The target is a four helix bundle protein from Clostridia.

Target sequence: MKPSPLRDKSASFAKSIILATRAMRENHIESALTNQLLRCGTSVGANIHEAQFAQGGRDFVAKLDISLKECNECEYWLNLLKETDSIAESDYKDLMNQCTELRRMLLSSINTMKSKDSQ

Starting binder sequence: SDDGDFTDEDLERIEDIFIMILVYLELVGDPDGLVEFFDEFHPGAFTDEDKERLKRLLKEAQENEDEELAMKIAKIILRILKRPR

Computed backbone of the complex, before any changes:
């Protein structure tokens, strides 16, 4: 099974985030809350996009690390929204699954560029 | 040997290197740059011959979209990283 392209997965995540936050707003969830999820969810892909133009390995890792941090923030907001019944269960599960997949790919990529002591 | 002496920890490291190869080639598409990035983060691990070999193999893997070759390259990289410095 070949890995899915990181760029395409992050774009799909951003689209799913946009659609889910629209559904939340149609259900009268506060825009201040939906905007938090929208910001972090679309920022994941934006920083992956920026990694394409990285100037050297440290810059590449830094961009992916920012995306990883945005994934962690998405997870925080998704869990809070689920706990307050602010997001549809199906949207929560779909977004969390996508976020977890992106997080794993980002972490694996970052780990290979860290020095690992083999002692 | 090809696979017979890798520990479970080695296999996890190989998988991480494999994913990095795929992600970097997808996003940046620069096999030469990828080898230089590994060299930068593991100073002293790669000889000039190692780097030249890896650049050729990565170009081939990219051109042919050959994931099996990318996995073999990941194993080669781990063996290099495990050598004494």
């Amino acid at each position: 099974m070949k890995p899915s392209p990181l760029r395409d997965k992050s774009a799909s995540f951003a689209k799913s985030i946009i659609l889910a936050t629209r559904a939340m707003r149609e259900n009268h969830i506060e825009s201040a809350l939906t905007n938090q999820l929208l910001r972090c969810g679309t920022s994941v892909g934006a920083n992956i996009h920026e990694a394409q133009f990285a100037q050297g390995g440290r810059d590449f890792v830094a961009k992916l690390d920012i995306s990883l941090k945005e994934c962690n923030e998405c997870e925080y907001w998704l869990n809070l929204l689920k706990e307050t019944d602010s997001i549809a269960e199906s949207d929560y599960k779909d977004l969390m699954n996508q976020c977890t997949e992106l997080r794993r790919m980002l972490l694996s990529s970052i780990n290979t560029m860290k020095s690992k002591d083999s002692q | 040997s090809d696979d017979g002496d890798f520990t479970d920890e080695d296999l996890e490291r190989i998988e991480d290197i494999f994913i990095m190869i795929l992600v970097y080639l997808e996003l940046v598409g620069d096999p030469d740059g990828l080898v230089e990035f590994f060299d930068e983060f593991h100073p002293g691990a790669f000889t000039d011959e190692d780097k030249e070999r890896l650049k050729r193999l990565l170009k081939e893997a990219q051109e042919n979209e050959d994931e099996e070759l990318a996995m073999k390259i990941a194993k080669i990289i781990l063996r290099i990283l495990k050598r004494p410095r």

All structures and outcomes described here are computed predictions, plausible but unverified by measurement.

## Variant 1: Ile17Thr and Leu27Tyr

Taken as a whole, the binder variant Ile17Thr/Leu27Tyr is predicted to bind less tightly than the starting design. Originally, Ile17 rests on target Thr112, and Leu27 on target Ile48, Gln52 and Phe60. The variant has no reliable modelled placement, so neither mutation can be singled out, and both are dropped.

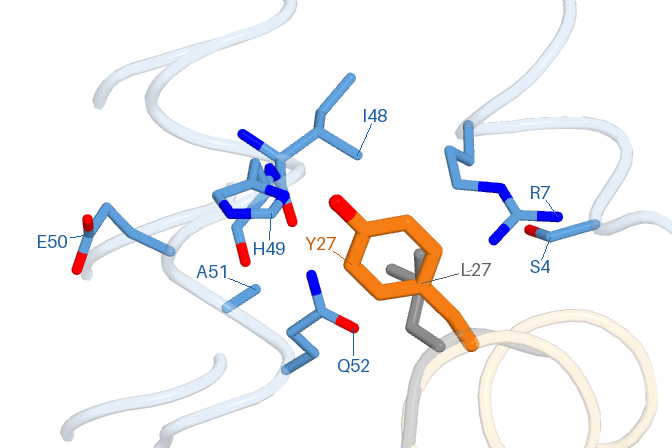
Leu27Tyr near target Arg7, Ile48 and Gln52, with the old side chain gray, the new one orange and target residues blue. In every panel, a dashed line is a polar contact in that particular model; the text counts only contacts that most of the models share.

## Variant 2: Phe41Gln

Phe41Gln is classed as neutral for predicted affinity. Phenylalanine lies against target Gly57, Arg58 and Met113, whereas glutamine hydrogen-bonds to the Met113 backbone. Binder Tyr24 and His42 gain contact with target Met113 and Lys116, respectively, while binder Met20 leaves target Phe60. These changes may offset one another, and Phe41 stays.

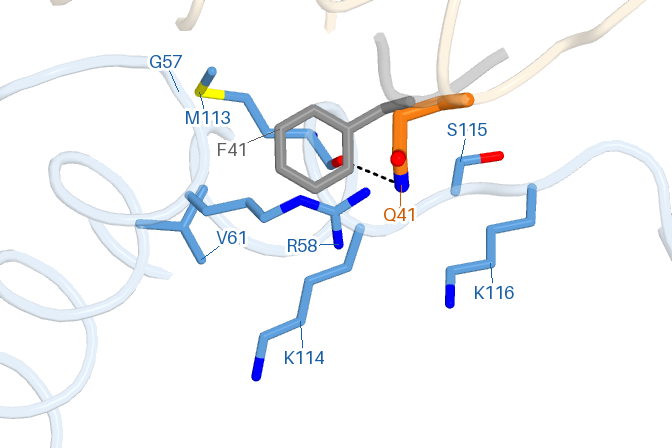
Phe41Gln beside target Gly57, Arg58 and Met113.

## Variant 3: Leu27His and Glu67Gln

The Leu27His/Glu67Gln variant shows reduced predicted binding and is set aside. It replaces the leucine beside target Ile48 and Phe60 and the glutamate touching target Lys2. Polar histidine may suit the leucine's hydrophobic neighbours poorly, but the new contacts are uncertain.

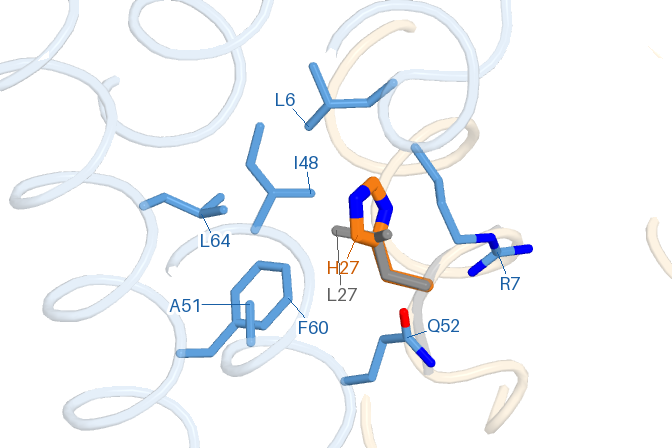
Leu27His, overlaid on the earlier design's pose, near target Ile48, Gln52 and Phe60.

## Variant 4: Asp16Tyr

Asp16Tyr reads as a loss for predicted binding. Aspartate touches and hydrogen-bonds to target Ser108, while the variant cannot be positioned reliably. A bulky ring probably substitutes poorly for this short polar contact, and Asp16 is retained.

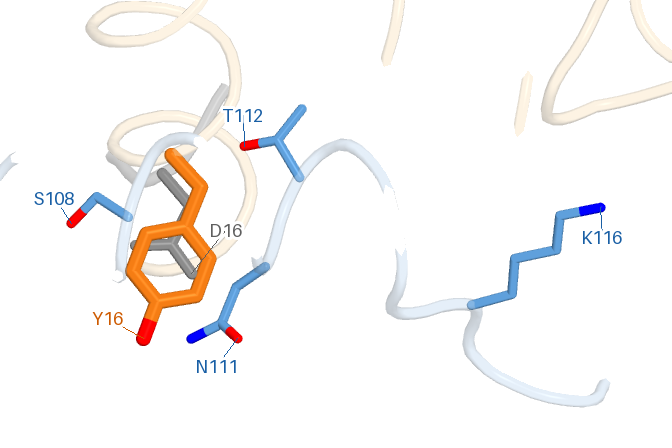
Asp16Tyr beside target Ser108, Asn111 and Thr112.

## Variant 5: Val28Gly and Glu40Arg

Taken together, Val28Gly and Glu40Arg are expected to weaken binding, and neither is kept. Val28 originally contacts target Phe60, and Glu40 forms a salt bridge with target Arg58. The new arrangement is unresolved, but glycine removes a hydrophobic side chain and arginine brings like charges together, so either could contribute.

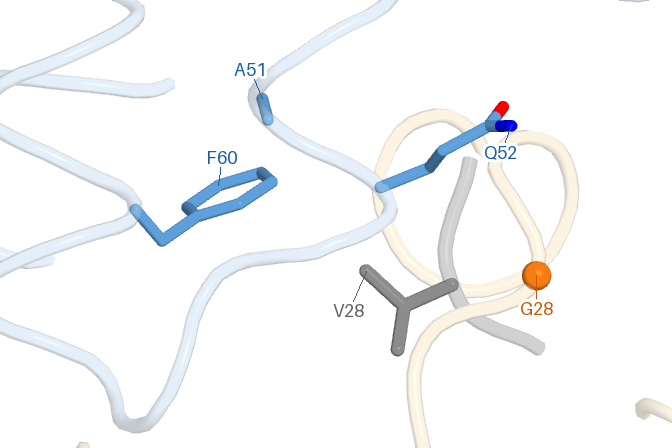
Val28Gly near target Ala51, Gln52 and Phe60.

## Variant 6: Glu26Asp and Phe37Met

Glu26Asp with Phe37Met is predicted to be strongly affinity-enhancing, and becomes the best design so far. Glu26 lies along target Pro5, Leu6 and Arg7, hydrogen-bonding to the backbone of the latter two. The shorter aspartate instead touches target Ser4 and forms a salt bridge with Arg7, keeping its own backbone hydrogen bond to that residue.

Met37 preserves the phenylalanine's contacts with target Gly57, Phe60 and Met113, and binder Glu40 gains packing against target Arg58. The new charge pairing or methionine's flexibility may help, but their effects cannot be separated.

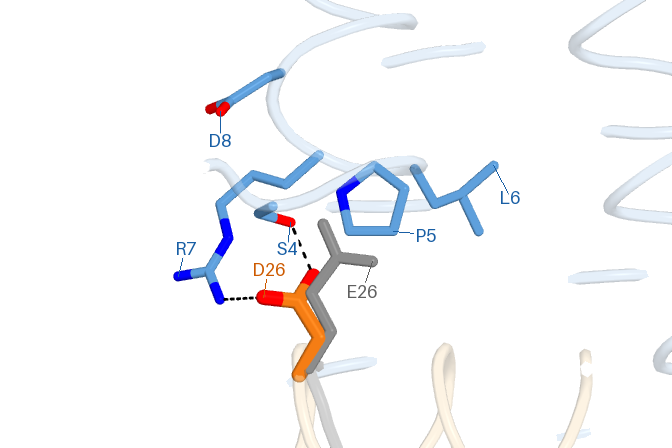
Glu26Asp beside target Ser4, Pro5, Leu6 and Arg7.

## Variant 7: Asp8Glu and Met20His

The Asp8Glu/Met20His variant shows improved computed binding, and both mutations are carried forward. Binder position 8 has no persistent target contact in either form. His20 keeps methionine's packing against target Phe60, Ser109, Thr112 and Met113 and adds a hydrogen bond to Ser109. The backbones of binder Asp16 and Ile17 also gain hydrogen bonds to Thr112. Histidine plausibly suits this partly polar site, although it is not tested alone.

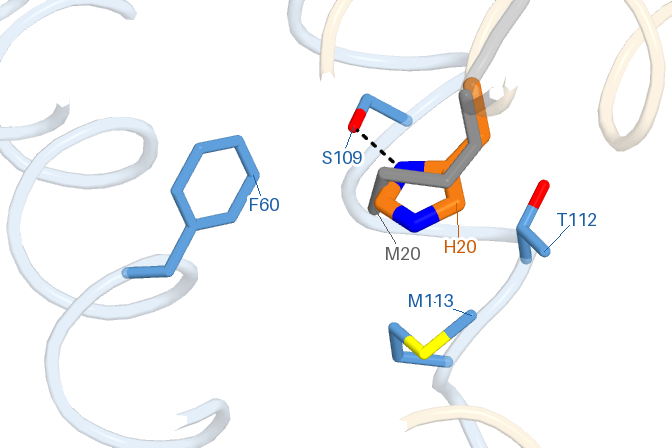
Met20His among target Phe60, Ser109, Thr112 and Met113.

## Variant 8: Val23His and Leu27Asn

Val23His with Leu27Asn amounts to a large loss for predicted binding and is discarded. In the best design so far, Val23 contacts target Leu6, and Leu27 meets target Arg7, Ile48, Gln52 and Phe60. No dependable pose emerges for the variant, possibly because polar groups replace hydrophobic packing.

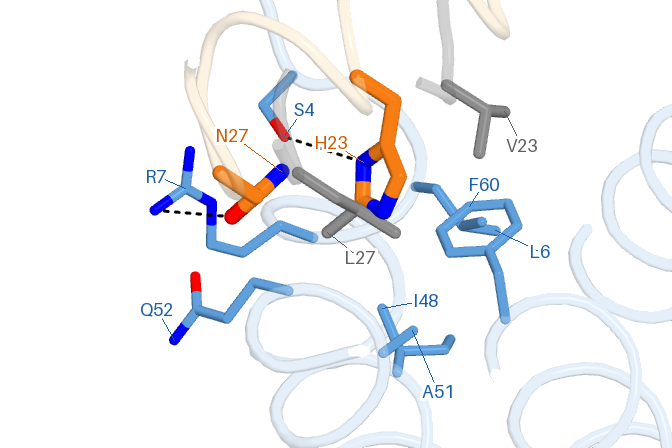
Leu27Asn and Val23His near target Leu6, Ile48 and Phe60.

## Variant 9: Asp26Asn and Phe41Met

As a pair, Asp26Asn and Phe41Met are predicted to make binding much weaker, and neither is adopted. Asp26 at this stage touches target Pro5 and hydrogen-bonds to the backbone of Leu6 and Arg7, while Phe41 covers target Gly57, Arg58, Val61 and Met113. The new contacts are undetermined. Since position 41 tolerates glutamine in the starting design, losing the negative charge at 26 is a plausible, unproven cause.

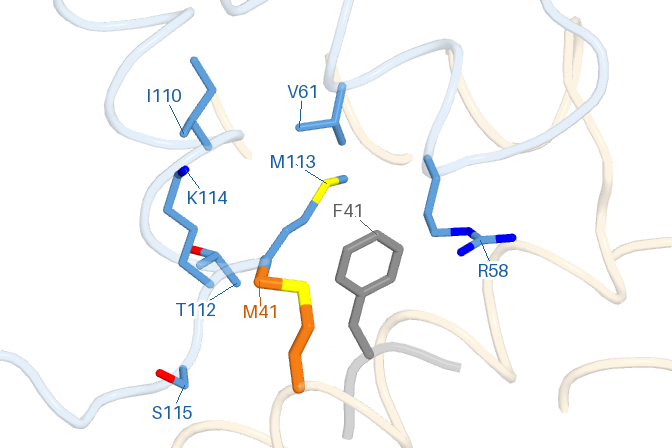
Phe41Met near target Arg58, Val61 and Met113.

## Variant 10: Ile19His and His20Tyr

Ile19His with His20Tyr is computed to be strongly affinity-reducing and is dropped. Ile19 rests on target Met105 and Ser108, and His20 hydrogen-bonds to target Ser109. Added polarity at 19 or crowding at 20 could be responsible, but the modelled complex is too uncertain to tell.

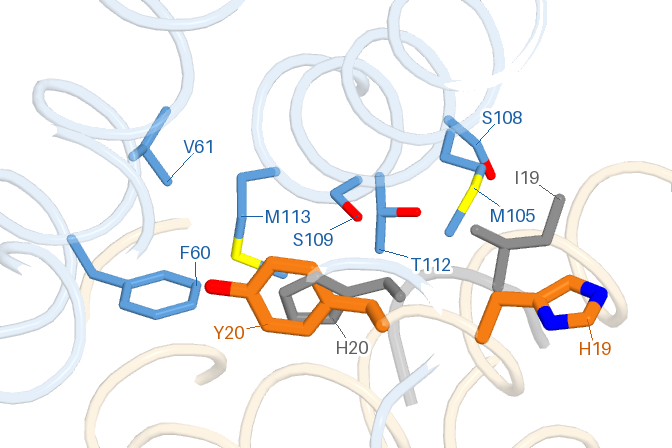
His20Tyr and Ile19His near target Phe60, Met105, Ser108 and Ser109.

## Variant 11: Leu27Met

The Leu27Met variant shows reduced modelled binding, so leucine stays. Methionine retains contact with target Ile48, Gln52 and Phe60 and reaches Ala51, but leaves Arg7. Binder Asp26 loses its backbone hydrogen bond to Arg7, and binder Glu65 its salt bridge with target Lys2. Both side chains are hydrophobic, which suggests that leucine's branched shape matters.

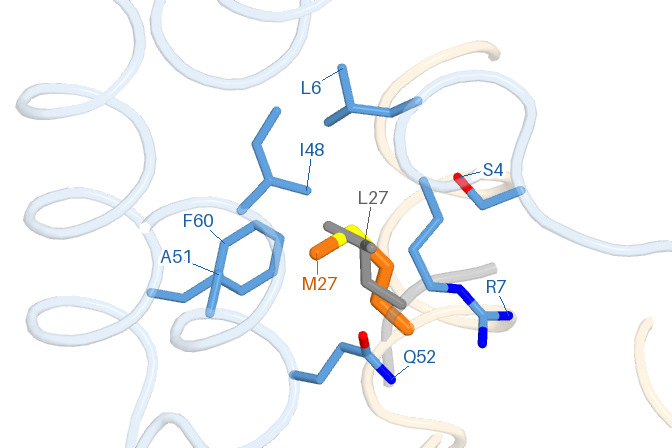
Leu27Met among target Arg7, Ile48, Ala51 and Phe60.

## Variant 12: Ile19Tyr and Leu27Thr

Ile19Tyr with Leu27Thr represents a large loss for predicted binding and is not kept. Tyr19 gives up target Met105 and only grazes Ser108. Thr27 keeps target Arg7 but loses Ile48, Gln52 and Phe60, probably because it is too short. Lost hydrophobic packing at both positions may explain the result.

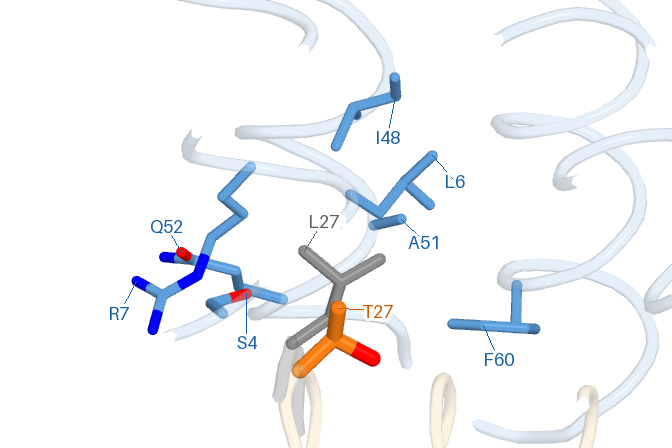
Leu27Thr near target Arg7, Ile48, Gln52 and Phe60.

## Variant 13: His42Phe

Taken alone, His42Phe is predicted to tighten binding over the best design so far, and it is carried forward. This binder loop residue trades a hydrogen bond to the target Thr112 backbone for packing against target Asp117 and Ser118. Binder Phe41 gains a backbone-to-backbone hydrogen bond with target Gln119, which binder Pro43 now also touches. The larger nonpolar ring appears to help the loop engage the target's C-terminal tail.

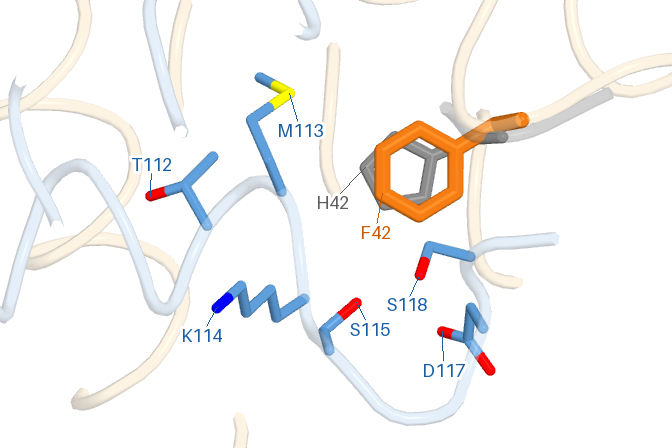
His42Phe beside target Thr112, Asp117 and Ser118.

## Variant 14: Ile19Leu and Glu40Val

Ile19Leu with Glu40Val is classed as lowering predicted affinity and is set aside. Leu19 keeps target Ser108 but exchanges Met105 for Arg104. Val40 cannot form glutamate's salt bridge and scarcely reaches target Arg58, and binder Asp16 loses its hydrogen bond to Ser108. New salt bridges from binder Glu15 and Asp16 to Arg104, and contact between binder Phe42 and target Met113, apparently do not compensate.

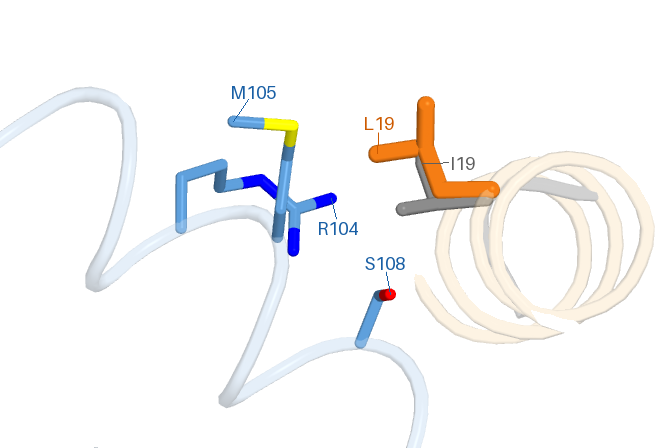
Ile19Leu beside target Arg104, Met105 and Ser108.

## Variant 15: Phe42Gln and Glu67Ser

The Phe42Gln/Glu67Ser variant shows weaker predicted binding and is discarded. Gln42 leaves target Asp117 and Ser118 and only brushes Met113 and Ser115. Binder Phe41 and Pro43 lose target Gln119, and binder Arg13 loses its salt bridge with Asp117. Binder position 67 makes marginal contact in either form, so release of the tail is the likelier explanation.

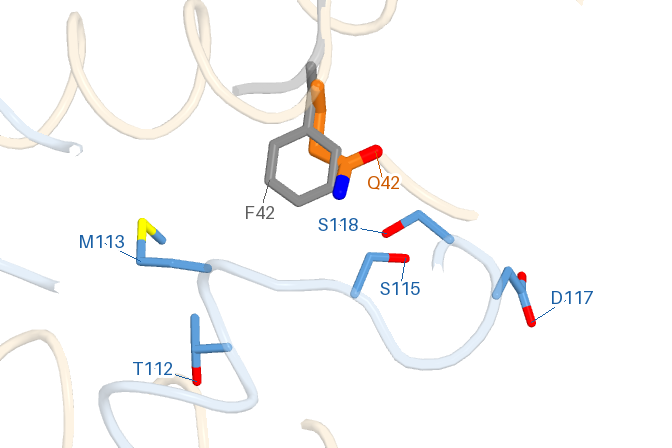
Phe42Gln near target Met113, Ser115, Asp117 and Ser118.

## Variant 16: Leu27Phe and Leu81Phe

Leu27Phe with Leu81Phe reads as a large loss for computed binding, and neither is kept. Phe27 adds target Leu6 and Ala51 to leucine's contacts, while Phe81 loses a faint contact with target Asp117. Binder Asp26 loses its hydrogen bond to the target Arg7 backbone, and binder Met37 leaves target Phe60. The ring at 27 may gain its contacts by displacing its neighbours.

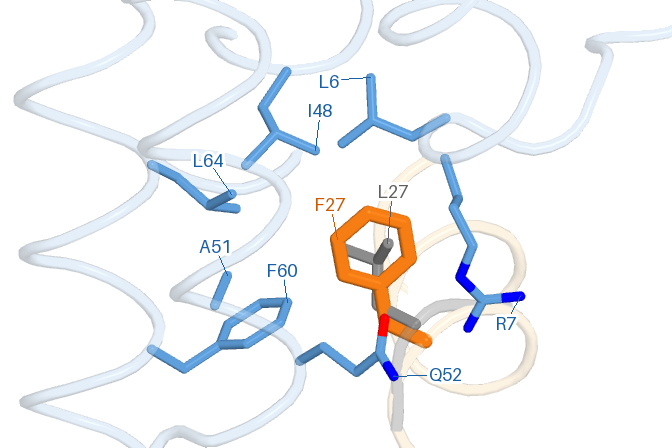
Leu27Phe among target Leu6, Arg7, Ala51 and Phe60.

## Final design and target preferences

The best design overall is variant 13, carrying Asp8Glu, Met20His, Glu26Asp, Phe37Met and His42Phe. Its predicted binding is far better than that of the starting design.

Final binder sequence: SDDGDFTEEDLERIEDIFIHILVYLDLVGDPDGLVEMFDEFFPGAFTDEDKERLKRLLKEAQENEDEELAMKIAKIILRILKRPR

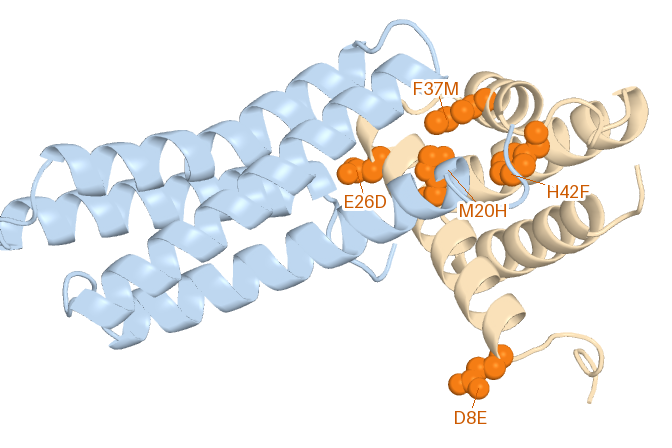
The final complex, with the target pale blue, the binder pale orange and side chains that differ from the start as orange spheres.

The predictions favor hydrophobic packing around target Phe60 and Met113, supplied by binder Tyr24, Leu27, Val28, Met37, Phe38 and Phe41. Binder Ile19 and Val23 extend it to target Met105 and Leu6, respectively. At binder position 42, phenylalanine against the target's tail is preferred to histidine.

They also favor well-matched polar side chains on the binder: aspartate at 16 for target Ser108, histidine at 20 for target Ser109, aspartate at 26 for target Leu6 and Arg7, and glutamate at 40 for target Arg58. The evidence for positions 19, 20, 23, 26, 28, 37 and 40 comes only from paired mutations.

The predictions disfavor replacing Leu27, since every variant that does so fares worse, although only methionine is tested alone. They also argue against tyrosine at 16 and, more tentatively, against polar rings at 19 or 23, glycine at 28, glutamine at 42 and removal of the negative charge at 26 or 40.